Q: What surface does this nanobody cover on its target, a DUF7344 domain-containing protein from Halegenticoccus?

A: A mostly helical patch, with some adjoining loop residues and a mix of charged, polar and hydrophobic side chains. All structures and outcomes here are computed, and none has been measured experimentally.

Q: The target sequence is MAAENSELSGRDEVNDVSELLSNPRRQYVVEALDASDGDSVELAALVDDVRELEAADSGGVTDDRTAVALELHHVHLPKLADIGVATYDADRKRVTPDRTRVADLLRAAKEAYRLLSSDA

The starting nanobody is QVQLVESGGGLVQPGGRLRLSCAASGFISSIELMQWYRQSPGTERELVAAILRRDGGTDYGDSVKGRFTISRDNAKTTVYLEMNSLKPEDTATYYCSALTDSGNYWGRGTQVTVSS

This is the structural model for those sequences.
């Protein structure tokens, strides 16, 4: 089966990858969702996972927990919902990832990063 | 890019009040969220308050709920922090932050000192 999506979804995938790659924290959110288990994830658990990923890349430094939670709740999760990566129930603070979509987007983003890194 | 300038800090007695201002300039249309943080020496930076640019929704850190109010002017270029019932524990440098799609911008900070 071709690695490329259908022709109609190819442009949508490029736009979705650009949206994801434009903010490092949003990338960590998608990575944390990909690694999560179960049908849905609580915002609080997702915040902890994102903070762990950020700390690992920054030598142990990350923003305070409330600040990360606020950004995810108000900015990143709504944007990810707009591009179909997850459903966010803001009242219950629960995220239901589309796991096929999450995996596909991460794969596309990693390939884009590889191509940018290999052009010397 | 976005530039942020805080003002309104100072020395105040416990129980007093202050109003901080944060004026934004530059590519302000890229701002999605405006925030106030604070930090005392030797501590982590703590979120104080936030306001969404799009619909004006607000959120607060637990330690200041009911005492502090974040607001903005009609032009959405200036954000305020009304600080009431101030305590010595509120002594800190207060920073304004603007979240854009590409990351955060920070001001230089303004000092608030609540003397005992």
């Amino acid at each position: 089966m071709a690695a490329e999506n259908s022709e109609l979804s190819g442009r949508d995938e490029v736009n979705d990858v650009s949206e994801l790659l434009s903010n490092p924290r949003r990338q960590y959110v998608v990575e944390a969702l990909d690694a999560s288990d179960g049908d849905s994830v609580e915002l609080a658990a997702l915040v902890d996972d994102v903070r762990e990923l950020e700390a690992a890349d920054s030598g142990g430094v990350t923003d305070d927990r409330t600040a990360v939670a606020l950004e995810l709740h108000h900015v990143h999760l709504p944007k990810l919902a707009d591009i179909g990566v997850a459903t966010y129930d803001a009242d219950r603070k629960r995220v239901t990832p589309d796991r096929t979509r999450v995996a596909d987007l991460l794969r596309a983003a990693k390939e884009a990063y590889r191509l940018l890194s290999s052009d010397a | 890019q976005v530039q942020l300038v805080e003002s309104g800090g100072g020395l105040v007695q416990p129980g007093g009040r202050l109003r901080l201002s944060c004026a934004a300039s530059g590519f302000i249309s890229s701002i999605e969220l405006m925030q106030w943080y604070r930090q005392s020496p030797g501590t982590e930076r703590e979120l104080v308050a936030a306001i969404l640019r799009r619909d004006g929704g607000t959120d607060y850190g637990d330690s200041v709920k009911g005492r502090f109010t974040i607001s903005r002017d009609n032009a959405k270029t200036t954000v305020y922090l009304e600080m009431n019932s101030l305590k010595p524990e509120d002594t800190a440098t207060y920073y304004c932050s603007a979240l854009t799609d590409s990351g955060n911008y920070w001001g230089r900070g303004t000092q608030v000192t609540v003397s005992s």

Numbering runs sequentially along each chain, with no antibody scheme. Each mutant is compared with the parent, the best design so far. What do L99I and G103F do in the binder's CDR3?

A: Predicted affinity decreases. They reshape one hydrophobic side chain and add another, but neither the start nor the mutant has a reliable pose to explain the result.

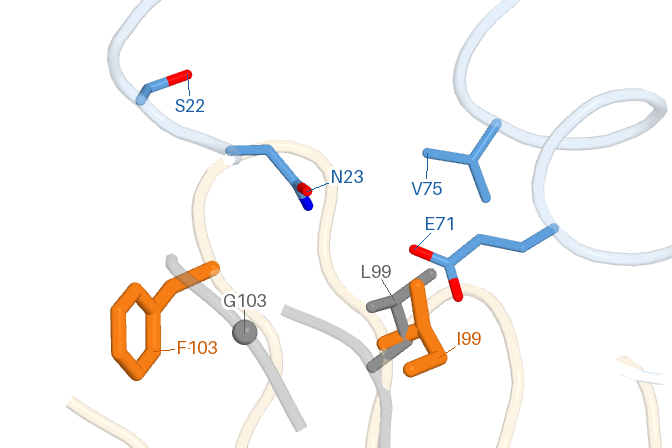
L99I and G103F with target S22, N23, E71 and V75; old side chains are gray, new ones orange and target residues blue. Here and below, any dashes link polar atoms that lie close in one sampled model; the text goes by what most predictions agree on, which may be fewer bonds.

Q: What about L52Q in CDR2 with D101L in CDR3?

A: The mutant comes out behind in the prediction. One position turns polar and the other loses its charge, with the placement still uncertain.

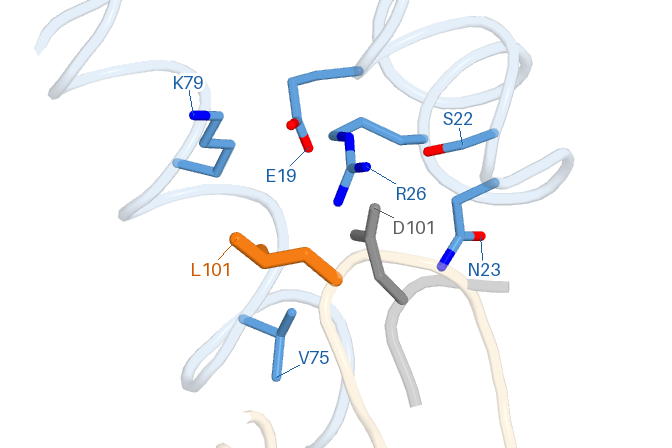
D101L with target S22, N23, R26 and K79.

Q: And T100H with D101Q, both in CDR3?

A: Predicted affinity is lower. The loop gains a ring and loses an acid, but there are no dependable contacts to interpret.

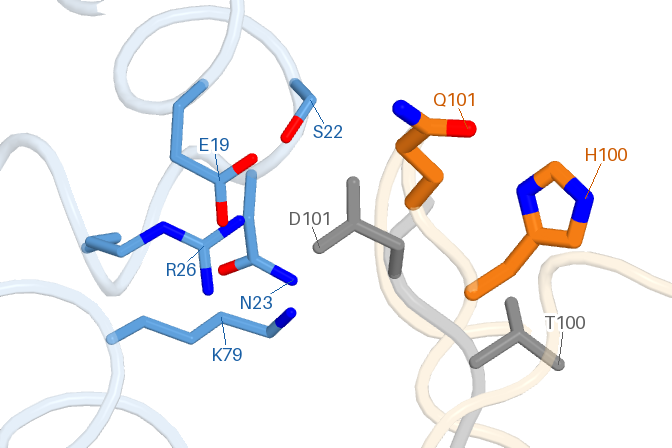
T100H and D101Q with target S22, N23, R26 and K79.

Q: How does D59N fare in CDR2?

A: It falls behind the parent in the prediction. An amide replaces an acid of similar size, and the pose remains unresolved.

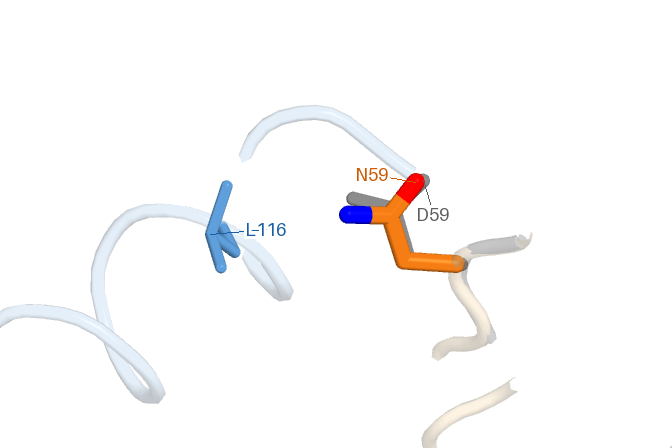
D59N with target L116, the old binder laid onto the new pose.

Q: What happens with E32D and L33M in CDR1?

A: Predicted affinity increases greatly, and this mutant becomes the parent. A credible pose emerges: the shorter acid, D32, rests against target V75 and forms a salt bridge with K79, while the flexible M33 lies against target E71 and V75. Both plausibly suit a helix that mixes charge with nonpolar surface, though their contributions cannot be separated.

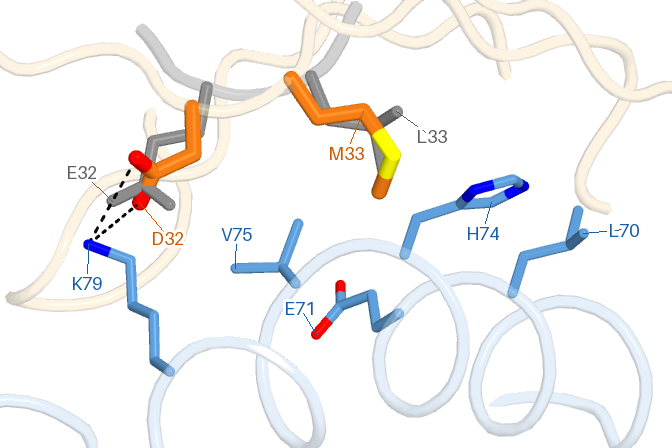
E32D and L33M with target E71, V75 and K79.

Q: What about T100D and N104Q in CDR3?

A: Predicted affinity decreases sharply. In the parent, T100 makes a backbone hydrogen bond to target N23, and N104 grazes target E71. With the added charge and longer amide the pose becomes unreliable, and either change could be responsible.

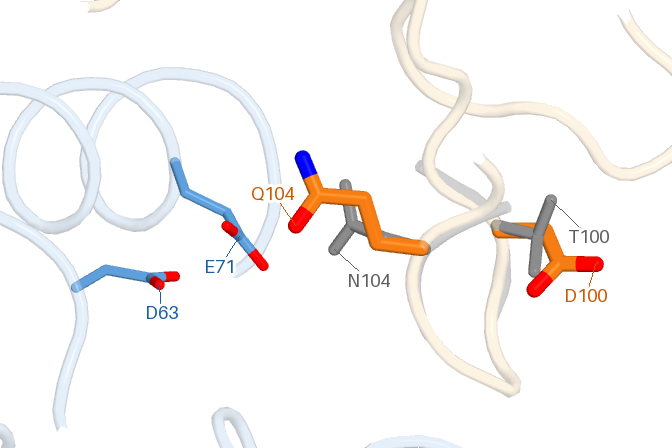
T100D and N104Q with target D63 and E71.

Q: And D59Y in CDR2 with G103P in CDR3?

A: This pair comes out behind in the prediction. Y59 keeps the packing on target L70 but loses the aspartate's hydrogen bond to H74, while the light touch at binder position 103 moves from target N23 to S22. Binder M33 also leaves target E71 and V75, and framework L47 leaves L70, suggesting that the ring or the stiffer loop shifts the fit.

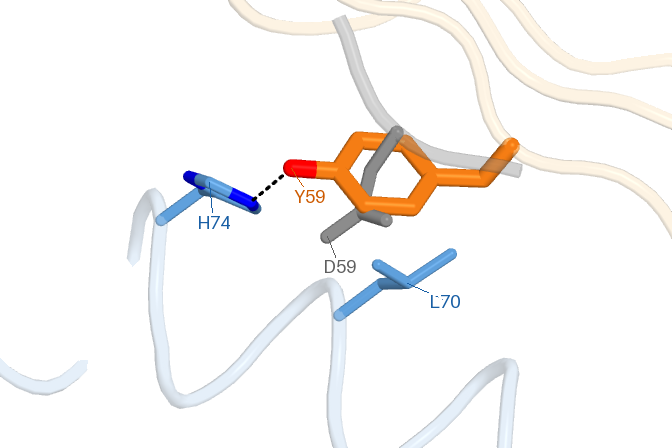
D59Y with target L70 and H74.

Q: How do M33F and D101N compare with the parent?

A: Predicted affinity is much lower, with no trustworthy pose. The parent's D101 forms salt bridges with target R26 and K79, plus backbone hydrogen bonds with S22 and N23. Neutral asparagine cannot supply that charge, and a rigid phenylalanine may fit poorly where M33 meets target E71 and V75.

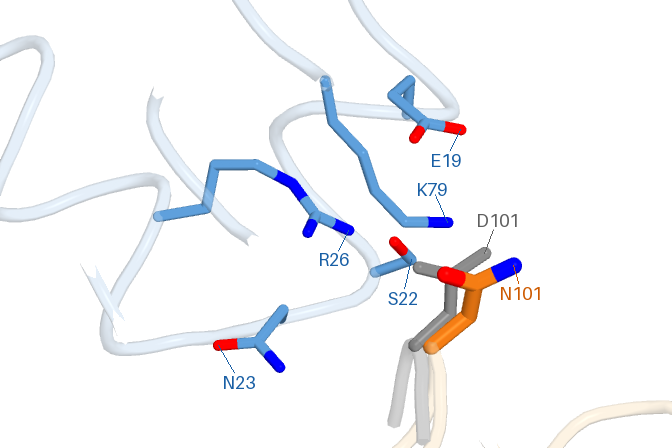
D101N with target S22, N23, R26 and K79, the mutant laid onto the parent's pose.

Q: What about D32S with D101T?

A: It lands far behind in the prediction, and the placement becomes uncertain. Both of the binder acids that pair with target K79 become neutral hydroxyl residues, so lost charge pairing is a likely cause.

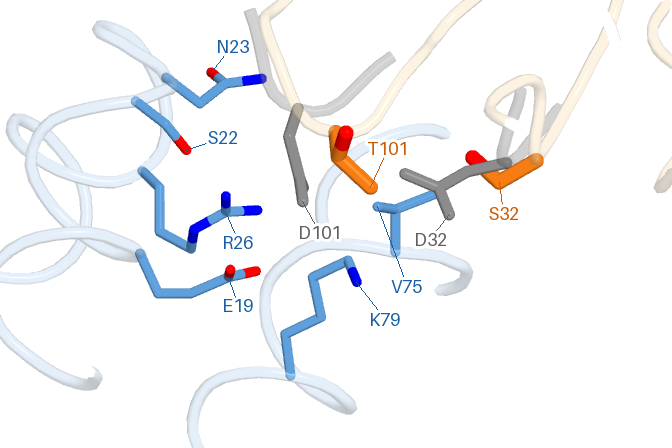
D32S and D101T with target R26, V75 and K79.

Q: And D32N with L99N?

A: Predicted affinity decreases steeply, leaving no dependable pose. D32N removes a charge beside target K79, and L99N puts a polar amide where leucine lies against target E71 and V75. Either loss could matter.

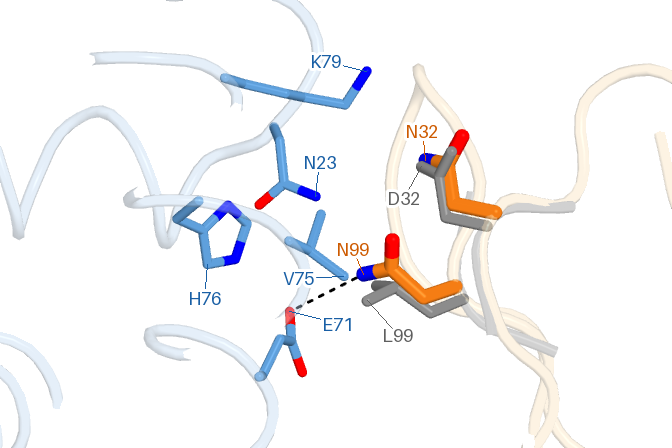
D32N and L99N with target E71, V75 and K79.

Q: What does Q35K do in CDR1?

A: Predicted affinity is much higher, and the change is carried forward. Glutamine only brushes target E71, whereas lysine forms a salt bridge with it, which probably drives this single change's gain. The interface also resettles: framework Y37 packs and hydrogen-bonds with target D63, and L47 moves from target L70 to D64. Binder M33 loses its contact with target V75, and D59 its hydrogen bond to H74.

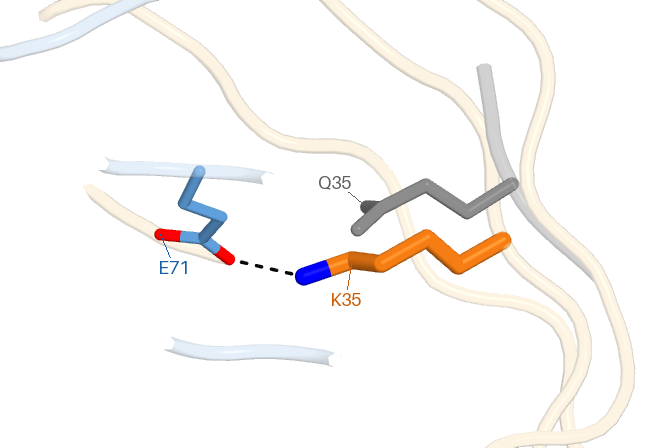
Q35K with target E71.

Q: What about D32E, restoring the original residue?

A: Predicted affinity is essentially unchanged, so the parent stays. D32 now only packs against target V75, while the longer glutamate does that and also reaches K79. The extra salt bridge brings no evident benefit.

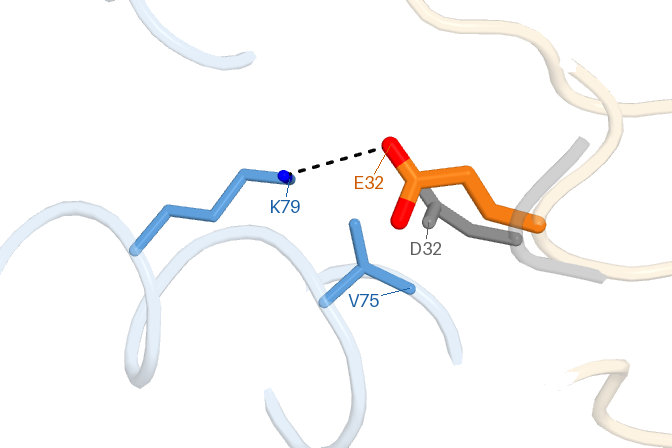
D32E with target V75 and K79.

Q: And M33F with D101H?

A: The mutant finishes far behind in the prediction, without a reliable pose. M33 now nestles against target L70, E71 and H74, where a ring may be awkward. D101 sits near the like charge of target E19, but it also pairs with K79 and makes backbone hydrogen bonds with S22, N23 and R26. Histidine cannot replace that salt bridge.

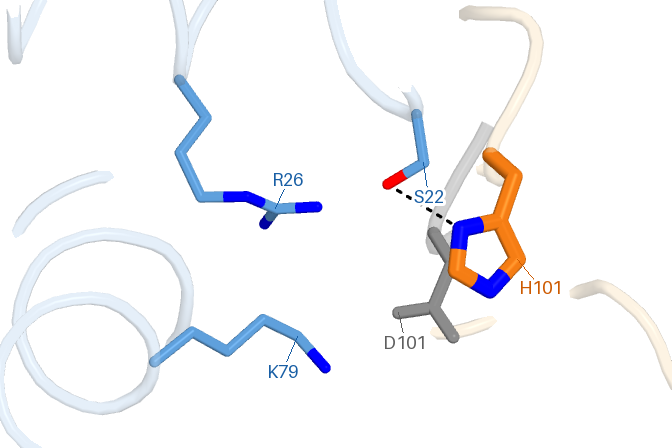
D101H with target S22, R26 and K79.

Q: How do D101R and G103P fare?

A: Predicted affinity is far lower. R101 forms a salt bridge with target E19 and keeps the backbone bond to S22, but loses the links to N23, R26 and K79. P103 skims only S22, where glycine also touches N23. Pairing with E19 seems a poor trade, although the proline may share the blame.

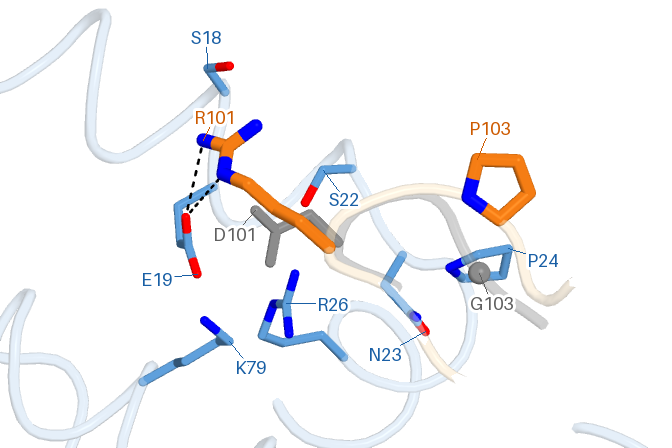
D101R and G103P with target E19, S22, N23, R26 and K79.

Q: What about K35E with L99F?

A: Predicted affinity decreases heavily, and the pose is no longer credible. K35E puts an acid where lysine pairs with target E71, probably turning attraction into repulsion. Phenylalanine may also crowd leucine's place against target E71 and V75.

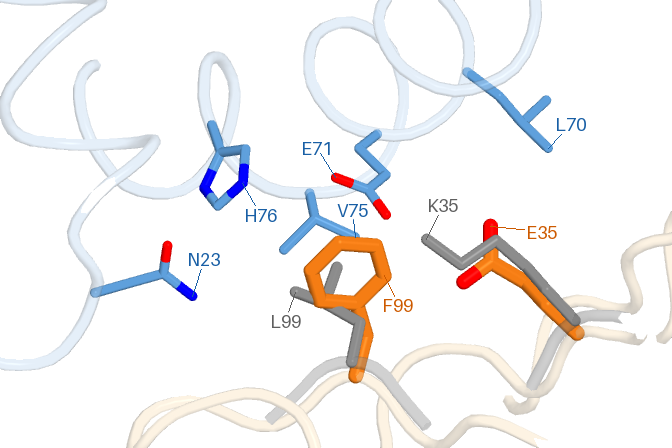
K35E and L99F with target E71 and V75.

Q: And L52R in CDR2 with N104H in CDR3?

A: This mutant comes out ahead in the prediction and becomes the parent. R52 keeps leucine's packing on target H74 and adds a hydrogen bond to it. H104 keeps asparagine's hydrogen bond to target E71 and adds packing, and binder K35 now packs there too. Both new residues combine polar and surface contact, so either could explain the gain.

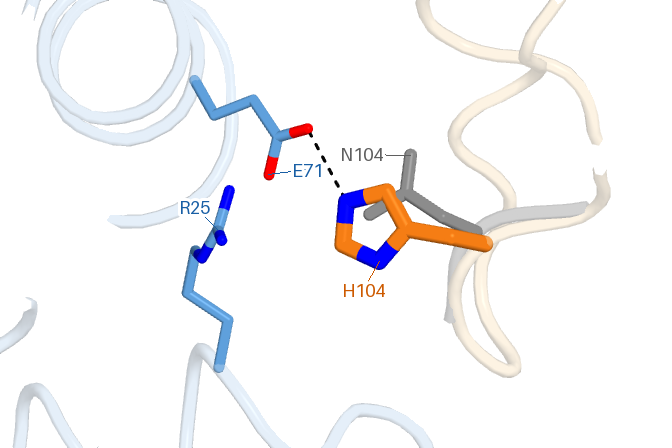
N104H with target R25 and E71.

Q: What happens with R52G and S102D?

A: Predicted affinity is much lower. Glycine gives up the arginine's bond and packing, hardly reaching target H74. S102 lightly touches target S22, N23 and P24, whereas D102 holds no steady contact. Binder Y37 loses target D63 and A67, and new contacts from binder D32, M33 and A50 to target K79, V75 and L70, respectively, apparently do not compensate.

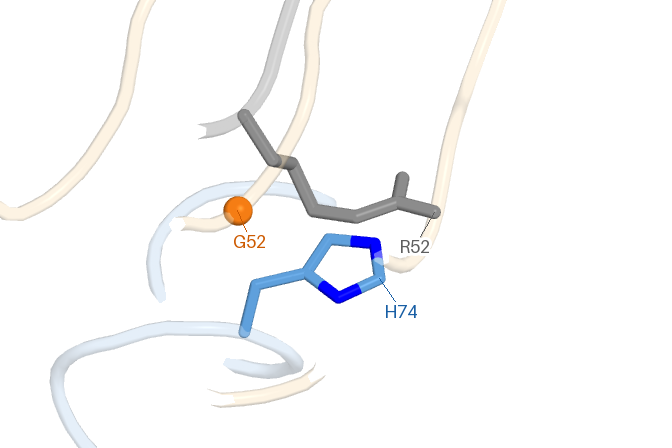
R52G with target H74.

Q: Which design is best overall?

A: The one carrying E32D, L33M, Q35K, L52R and N104H. It has a confidently modelled interface and far higher predicted affinity than the start.

Its sequence is QVQLVESGGGLVQPGGRLRLSCAASGFISSIDMMKWYRQSPGTERELVAAIRRRDGGTDYGDSVKGRFTISRDNAKTTVYLEMNSLKPEDTATYYCSALTDSGHYWGRGTQVTVSS

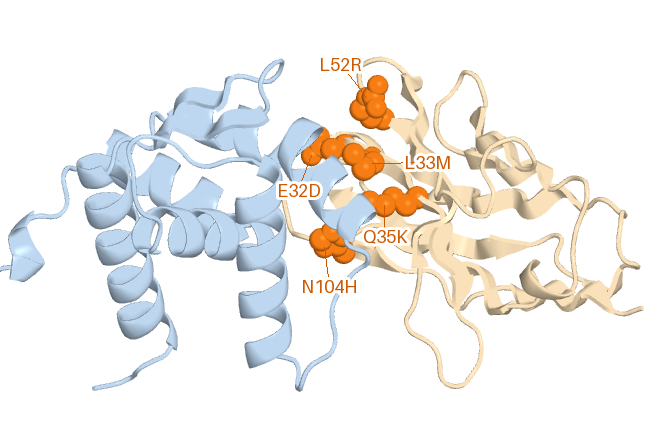
The final complex, with the target pale blue, the binder pale orange and side chains that differ from the start as orange spheres.

Q: What does this target want from a binder?

A: The predictions favor a positive charge at binder position 35, facing target E71, the only gain traced to a single change. Around it they favor flexible or aliphatic side chains, M33 and L99, against the helix spanning target L70 to H76. Side chains that both pack and hydrogen-bond suit the same helix: R52 on target H74, and H104 on E71.

They also favor aspartate at binder position 101, paired with target K79, while that residue and T100 make backbone bonds to target S22 and N23. Either acid serves at binder position 32, beside target V75. Binder D59 covers target L70, and framework Y37 and L47 extend the interface over target D63, D64, T66 and A67.

The predictions disfavor neutral replacements for the acids at binder positions 32 and 101, a positive charge at 101, an acid at 35, phenylalanine at 33 or 99, and glycine at 52. Each of these comes paired with another change, so the individual warnings remain inferences.